# Nanobody design against an NlpC/P60 family protein

The target is an NlpC/P60 family protein from *Paenibacillus* sp. NEAU-GSW1.

Target sequence: MNYGKHFVGLRYRKHPPQRAMDCSSFVQSVYAKYGISLPRTAIEQSLFGSFVPKNDLRIGDLLFFYVPGKYPFKDIVGHVAIYAGNQTFIHCVAPYKVVITKMSKPYWKKTYLFSKRISALRANRY

Starting nanobody, numbered sequentially along the chain: QVQLQESGGGLVQPGGSLRLSCAASGTISSLRVAGWYRQAPGKERELVASITSRGRTKYAESVEGRFTISRDNVKNTLYLQMNSLKPEDTAMYYCRDFITESWGQGTQVTVSS

Predicted starting complex, target first:
């Protein structure tokens, strides 16, 4: 399965490639490079793809988190990131600020909700 | 691009009831996560009640048991049923769509004898 090779470049990138304004626009721009059109918001993005167990993550899978204080319910998706391998993920945390973060970091471990795997065929039917 | 329009405010005596409505319009799905805020003169805007499109609700402690938030998914309208009103409920009431971060213009509720 060469699915993970499609996103290998993400593992080697330490800086944003271009106009990443927020978490979901960054994900949108990354997937657009591979011909996959995702919706603008993290919540809408979370509706795509198939659930992936945490122990079955592959590079490119989307990780979804809640953001304390953003919504009145703690289980509403407020943030999205891309799994980058080795128990890390890449995400935009502020305009033009893209970082790699360990999944074990307490804030992100606590706020994790679920993960999704996007199929190129199903995403393009959107 | 979502427009929110509140209605249903007015003057009411203590113990009375009012029903607020918030109609959403626009091209984007609205009120998937929504709520009512209120702002009394000289005070900060506070969350009163919130609801998801699946019907899960939360209330401020000061209104729980007296206020009921609901949503009509067909009409894309948010409601706040306010019973057993007290003078301290006097405020401008605002509808909020959390996803689009949109606010309505507000509707005044005044509870006075």
């Amino acid at each position: 399965m060469n699915y993970g090779k499609h996103f290998v470049g993400l593992r080697y990138r330490k800086h944003p490639p271009q106009r990443a304004m927020d978490c979901s626009s960054f994900v949108q721009s990354v997937y657009a490079k591979y011909g996959i059109s995702l919706p603008r918001t993290a919540i809408e993005q979370s509706l795509f793809g198939s659930f992936v167990p945490k122990n079955d993550l592959r590079i490119g899978d989307l990780l979804f988190f809640y953001v304390p204080g953003k919504y009145p319910f703690k289980d509403i998706v407020g943030h999205v990131a891309i799994y980058a391998g080795n128990q890390t993920f890449i995400h935009c945390v502020a305009p033009y600020k893209v970082v790699i973060t360990k999944m074990s970091k307490p804030y992100w471990k606590k706020t994790y909700l679920f993960s999704k795997r996007i199929s190129a065929l199903r995403a393009n039917r959107y | 691009q979502v427009q929110l329009q509140e209605s249903g405010g007015g003057l009411v005596q203590p113990g009375g009831s009012l029903r607020l409505s918030c109609a959403a319009s626009g091209t984007i799905s609205s009120l998937r996560v929504a709520g009512w805020y209120r702002q009394a003169p000289g005070k900060e805007r506070e969350l009163v009640a919130s609801i998801t499109s699946r019907g899960r609700t939360k209330y401020a402690e000061s209104v729980e048991g007296r206020f009921t938030i609901s949503r009509d998914n067909v009409k894309n309208t948010l409601y706040l049923q306010m019973n057993s009103l007290k003078p301290e409920d006097t405020a401008m009431y605002y509808c909020r769509d959390f996803i689009t971060e949109s606010w309505g213009q507000g509707t005044q509720v005044t509870v006075s004898s």

All structures and binding outcomes here are computed predictions, and none comes from an assay.

## 1. S50N and R56F

In the binder's CDR2, S50 rests against the target's P72 and F73, while R56 lies on F73 and forms a salt bridge with D75. Predicted affinity following the two changes turns out lower. The mutant has no reliable pose. Losing the positive charge or crowding position 50 could be responsible, and neither change is kept.

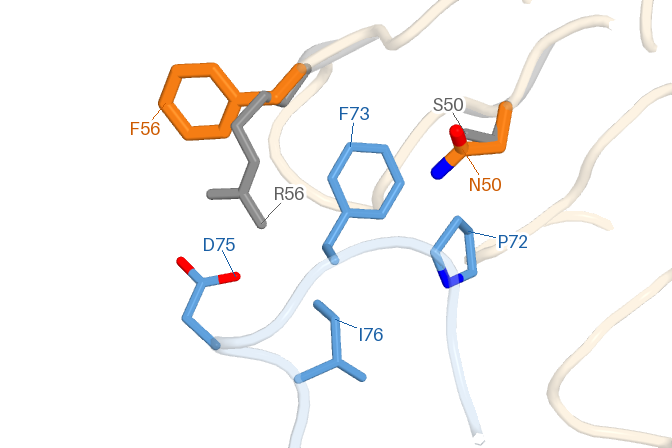
S50N and R56F laid onto the earlier pose near P72, F73, D75 and I76, with old side chains gray, new ones orange and target residues blue. Throughout, dashed lines are the polar contacts of just the one model drawn; the description keeps to bonds found in a majority of the models.

## 2. T57K and F98V

The binder's T57 only grazes the target's F73, whereas F98, in CDR3, packs against Y71 and P72. Assuming the binder acquires both changes, the complex is expected to be less stable. No dependable pose emerges. Valine offers less surface than phenylalanine, but its effect cannot be separated from that of the added lysine.

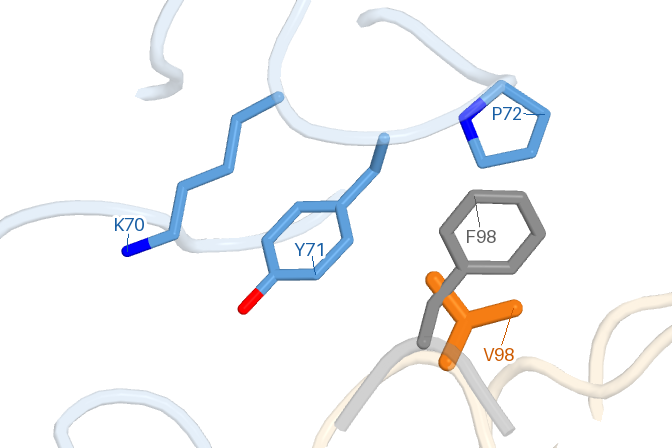
F98V beside the target's K70, Y71 and P72.

## 3. I99V

I99, in CDR3, sits against the target's helical residue I43. If it is shortened to valine, the binder is predicted to bind better. V99 contacts the target's T41 and Y71 instead, and the binder's V33 also reaches Y71. Removing one carbon may let the nanobody settle closer to these loops. I99V enters the parent sequence, the best design so far and the basis for the next mutant.

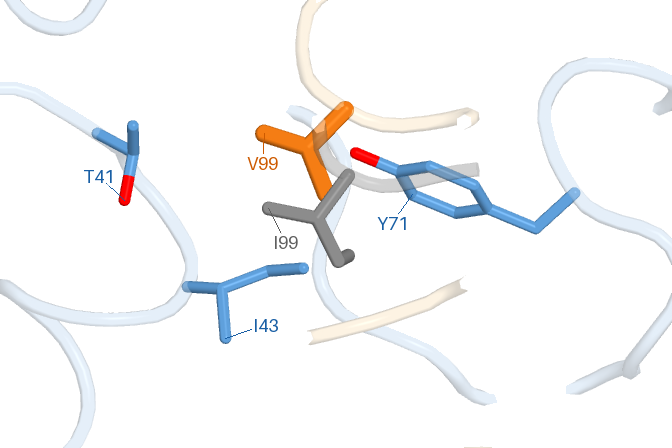
I99V with the target's T41, I43 and Y71.

## 4. S29R and K58R

S29, in CDR1, brushes the target's T41 and E44. K58, in CDR2, hydrogen-bonds to the backbone of P72 and lies against F73. Modelled binding after both changes is far worse than that of the parent sequence. The mutant cannot be placed with confidence. Arginine preserves the charge at 58, but its broad, flat tip may not suit the backbone contact. The extra bulk at 29 could also be the cause.

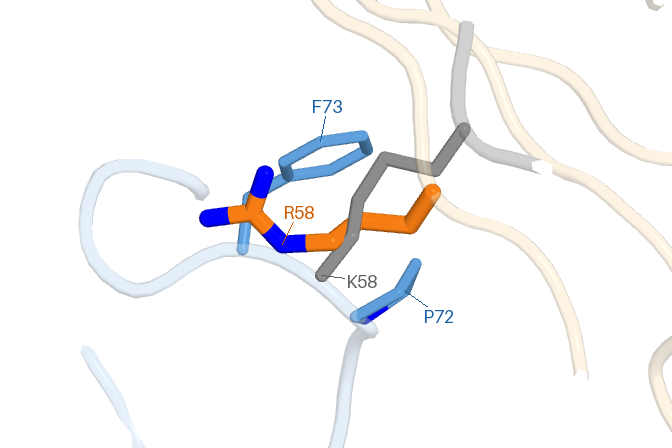
K58R next to the target's P72 and F73.

## 5. R56L

In the current parent sequence, R56 packs against the target's F73, without the salt bridge seen at the start. Computed affinity following R56L turns out far lower. No convincing pose is found. Leucine can cover an aromatic ring, so the loss suggests that arginine's reach or charge matters too.

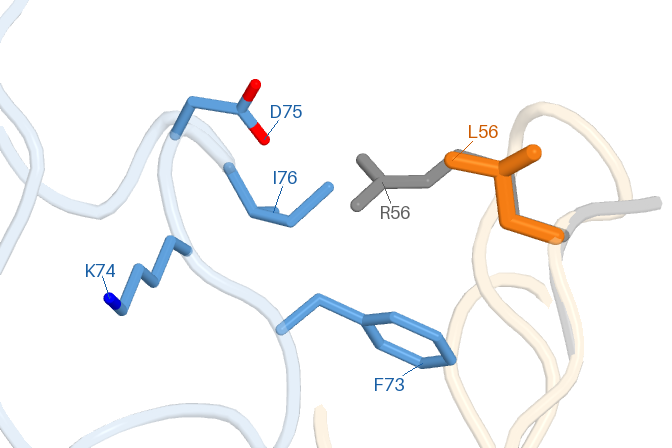
R56L laid onto the earlier pose beside the target's F73, K74, D75 and I76.

## 6. R56G

This change removes the side chain that R56 lays against the target's F73. With glycine here, the complex is predicted to be much less stable. Its arrangement is again uncertain. Glycine offers neither packing surface nor charge, and it may loosen CDR2 as well.

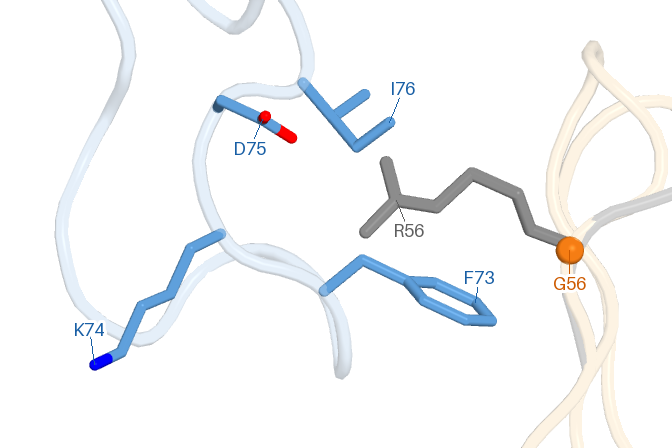
R56G laid onto the earlier pose beside the target's F73, K74, D75 and I76.

## 7. T52S

T52, in CDR2, also presses on the target's F73. If its methyl group is removed by T52S, the binder is expected to bind worse. S52 still meets F73, but the binder's V99 loses its contact with T41. A small local change may therefore shift the fit elsewhere, though the contacts do not show how.

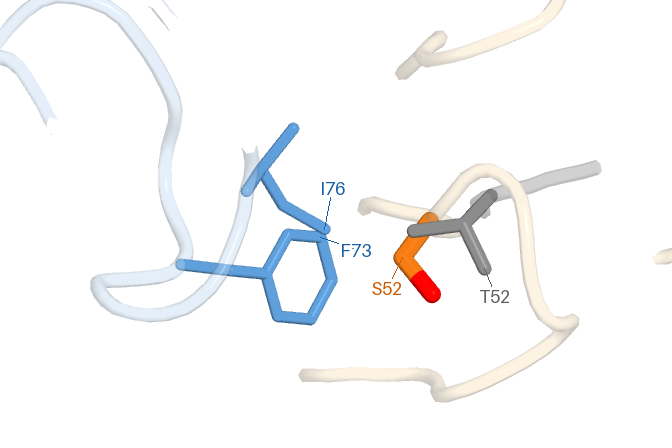
T52S near the target's F73 and I76.

## 8. R56S

Here a short polar residue replaces the arginine resting on the target's F73. Predicted binding after R56S is worse than that of the parent sequence. The mutant lacks a trustworthy pose. Leucine, glycine and serine all fall short as single changes, which points to a need for arginine's length, its charge or both.

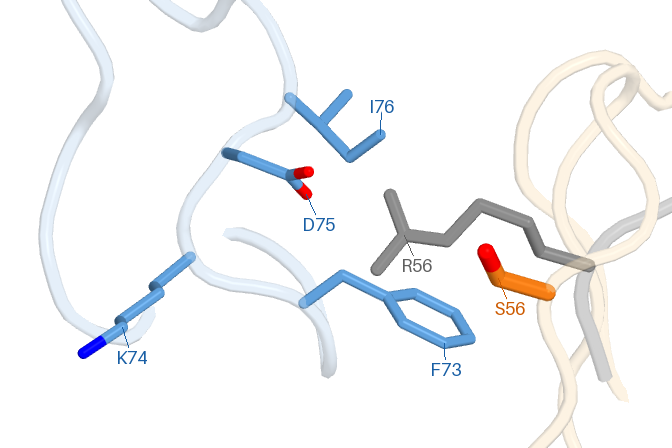
R56S with the target's F73, K74, D75 and I76.

## 9. T57Y

The binder's T57 makes only glancing contact with the target's F73. Modelled affinity following T57Y turns out lower. The new ring is just as marginal to F73. V99 gains a backbone hydrogen bond to T41 but stops packing on T41 and Y71, and V33 also loses Y71. The tyrosine seems to disturb the fit without adding useful surface.

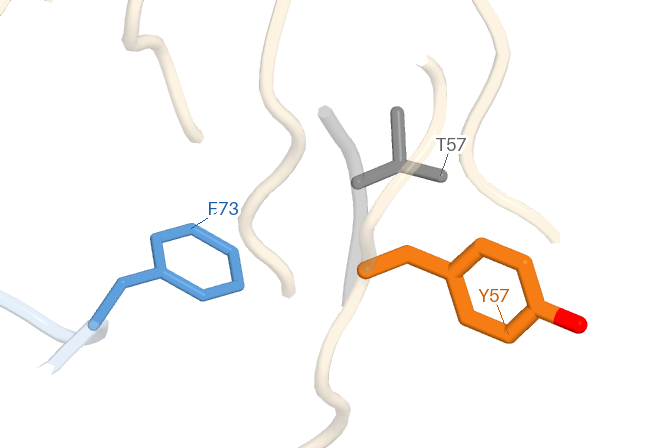
T57Y beside the target's F73.

## 10. K58Q

K58 supplies a hydrogen bond to the target's P72 backbone and packs against F73. Assuming the binder acquires K58Q, the computed complex is far less stable. No pose is well supported. Glutamine can donate hydrogen bonds but is shorter and neutral, so lysine's long chain and charged tip probably suit this spot better.

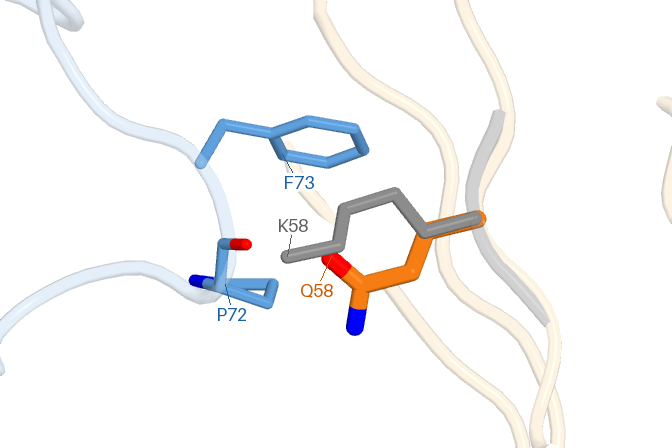
K58Q laid onto the earlier pose next to the target's P72 and F73.

## 11. S29P and F98N

S29 lies at the fringe of the target's T41 and E44, and F98 covers Y71 and P72. If both changes are made, the binder is predicted to bind far worse. There is no reliable pose to interpret. Proline may distort CDR1 and asparagine gives up the ring, but the two effects are not separated.

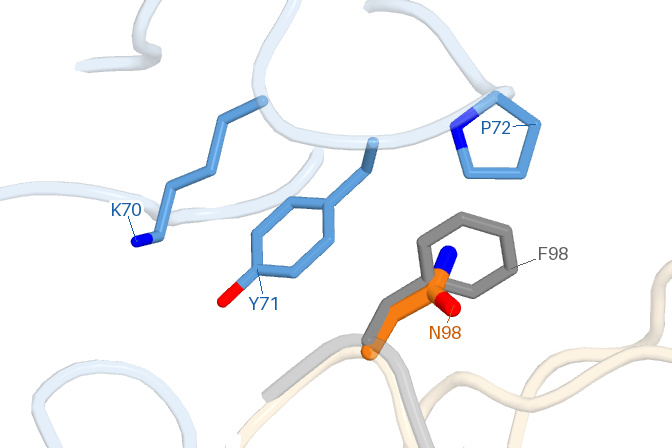
F98N laid onto the earlier pose near the target's K70, Y71 and P72.

## 12. S50G and T52F

The binder's S50 touches the target's P72 and F73, and T52 touches F73. Expected binding after this pair of changes is far worse than that of the parent sequence. The position of the nanobody becomes uncertain. A large ring at 52 may take up room that F73 needs, although this mutant alone cannot rule out the glycine.

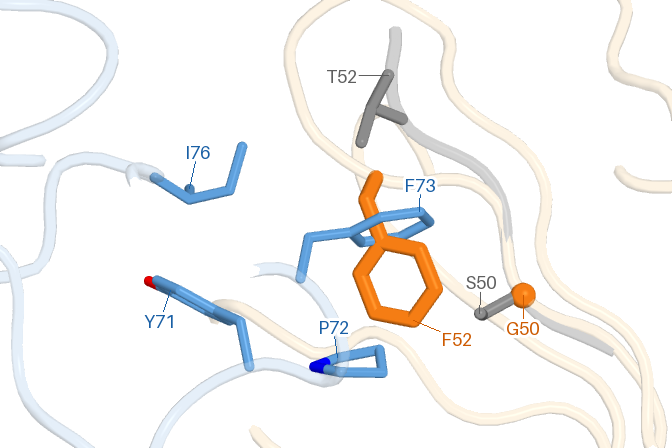
T52F and S50G laid onto the earlier pose with the target's Y71, P72, F73 and I76.

## 13. I51V and F98D

I51, in CDR2, scarcely meets the target's F73, while F98 packs on Y71 and P72. Predicted affinity following the two changes turns out about the same. V51 remains peripheral, D98 keeps only Y71, and the binder's K58 now packs on P72, perhaps compensating. A ring at 98 is apparently not essential, so its loss alone may not explain the F98V and F98N mutants. The parent sequence stays as it is.

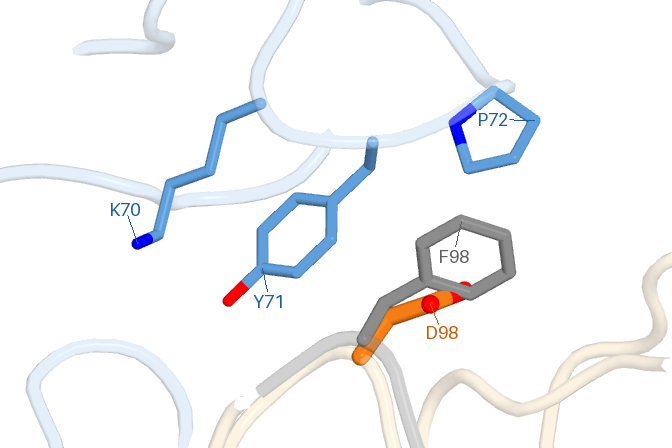
F98D beside the target's K70, Y71 and P72.

## 14. T52A and F98Y

T52 contacts the target's F73, and F98 contacts Y71 and P72. Assuming the binder acquires both changes, the complex is predicted to be more stable. A52 and Y98 keep those partners. Elsewhere, the binder's K58 gains packing on P72, E101 meets T41, and V99 trades packing on T41 for a backbone hydrogen bond to it. V33 loses Y71 and F73.

The pair may allow a better seating of CDR3. Smaller size at 52 is not a sufficient explanation, given the serine mutant, and neither change can be credited alone. Both join the parent sequence.

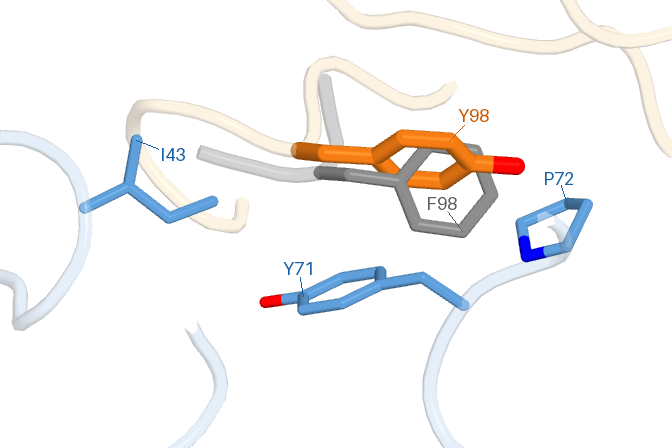
F98Y with the target's I43, Y71 and P72, the old binder laid onto the new pose.

## 15. V33H and S50G

V33, in CDR1, packs against the target's I76, and S50 against P72 and F73. If these changes are made, the binder is expected to bind better. H33 retains I76, while G50 only skims P72 and F73. Histidine may offer a broader face and glycine more room, but the contacts do not explain the gain. Both changes are carried forward. Since S50G is acceptable here, T52F becomes the likelier cause of the loss in mutant 12.

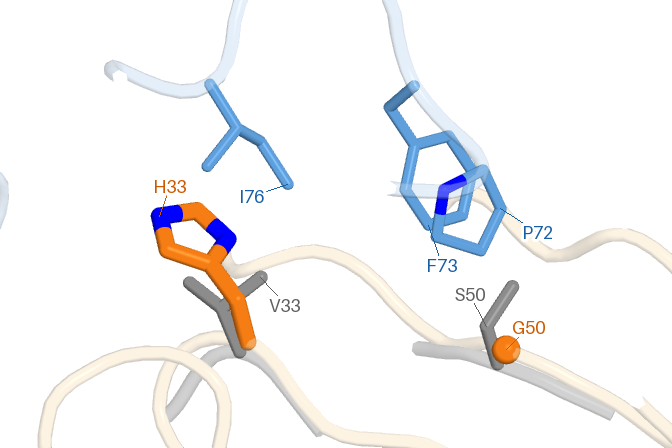
S50G and V33H near the target's P72, F73 and I76.

## 16. A52D

The binder's A52 rests on the target's F73. Computed binding after A52D is on par with that of the parent sequence. D52 still packs on F73 but brings a negative charge close to the target's D75, while the binder's R54 gains a salt bridge to D75. Repulsion and attraction may roughly cancel, and alanine is retained.

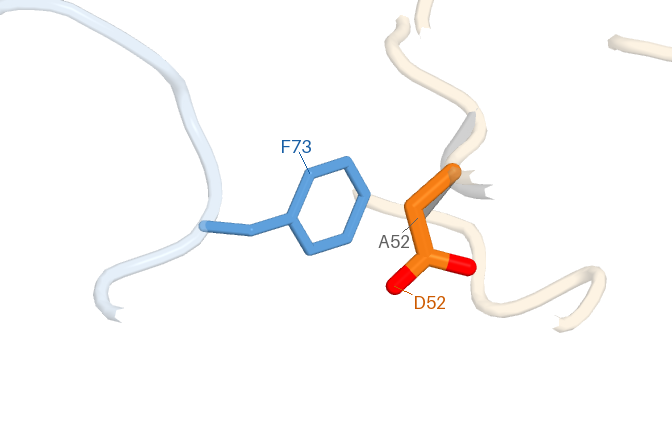
A52D beside the target's F73.

## Final design

The best design is mutant 15, which carries V33H, S50G, T52A, F98Y and I99V. It is predicted to bind far better than the starting nanobody, with moderate confidence in the modelled interface.

Final sequence: QVQLQESGGGLVQPGGSLRLSCAASGTISSLRHAGWYRQAPGKERELVAGIASRGRTKYAESVEGRFTISRDNVKNTLYLQMNSLKPEDTAMYYCRDYVTESWGQGTQVTVSS

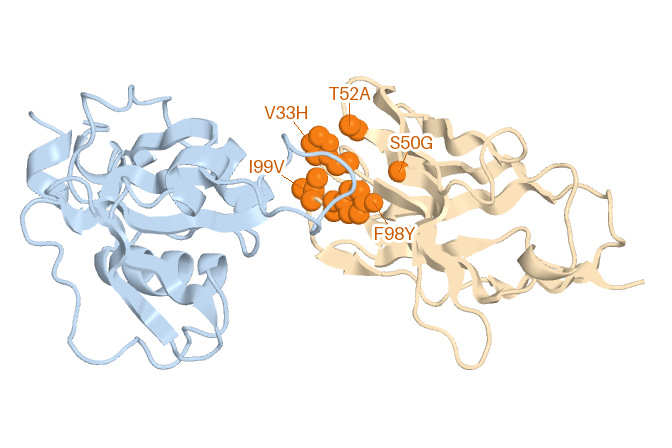
The final complex, with the target pale blue, the binder pale orange and side chains that differ from the start shown as orange spheres.

## What the target wants

The predictions favor a binder that surrounds the target's Y71, P72 and F73. In CDR2, they favor arginine at 56, which packs on F73 and pairs with D75 in the final model, and lysine at 58, which covers P72 and F73. Compact residues suit 50 and 52, with glycine and alanine in the best design. Framework L47 of the binder adds packing on P72, and H33 in CDR1 covers I76.

In CDR3, the preferred combination has tyrosine at 98 against Y71 and P72, although aspartate is tolerated alongside I51V. Valine is favored over isoleucine at 99, where it finally packs on I43 and makes a backbone hydrogen bond to T41. The binder's E101 touches T41, forms a salt bridge with K70 and hydrogen-bonds to Y71, but is never varied.

The predictions argue most clearly against replacing R56 or K58, and also against serine at 52 and tyrosine at 57. A bulky ring at 52, lysine at 57 and arginine or proline at 29 are suspect, though each appears only alongside another change.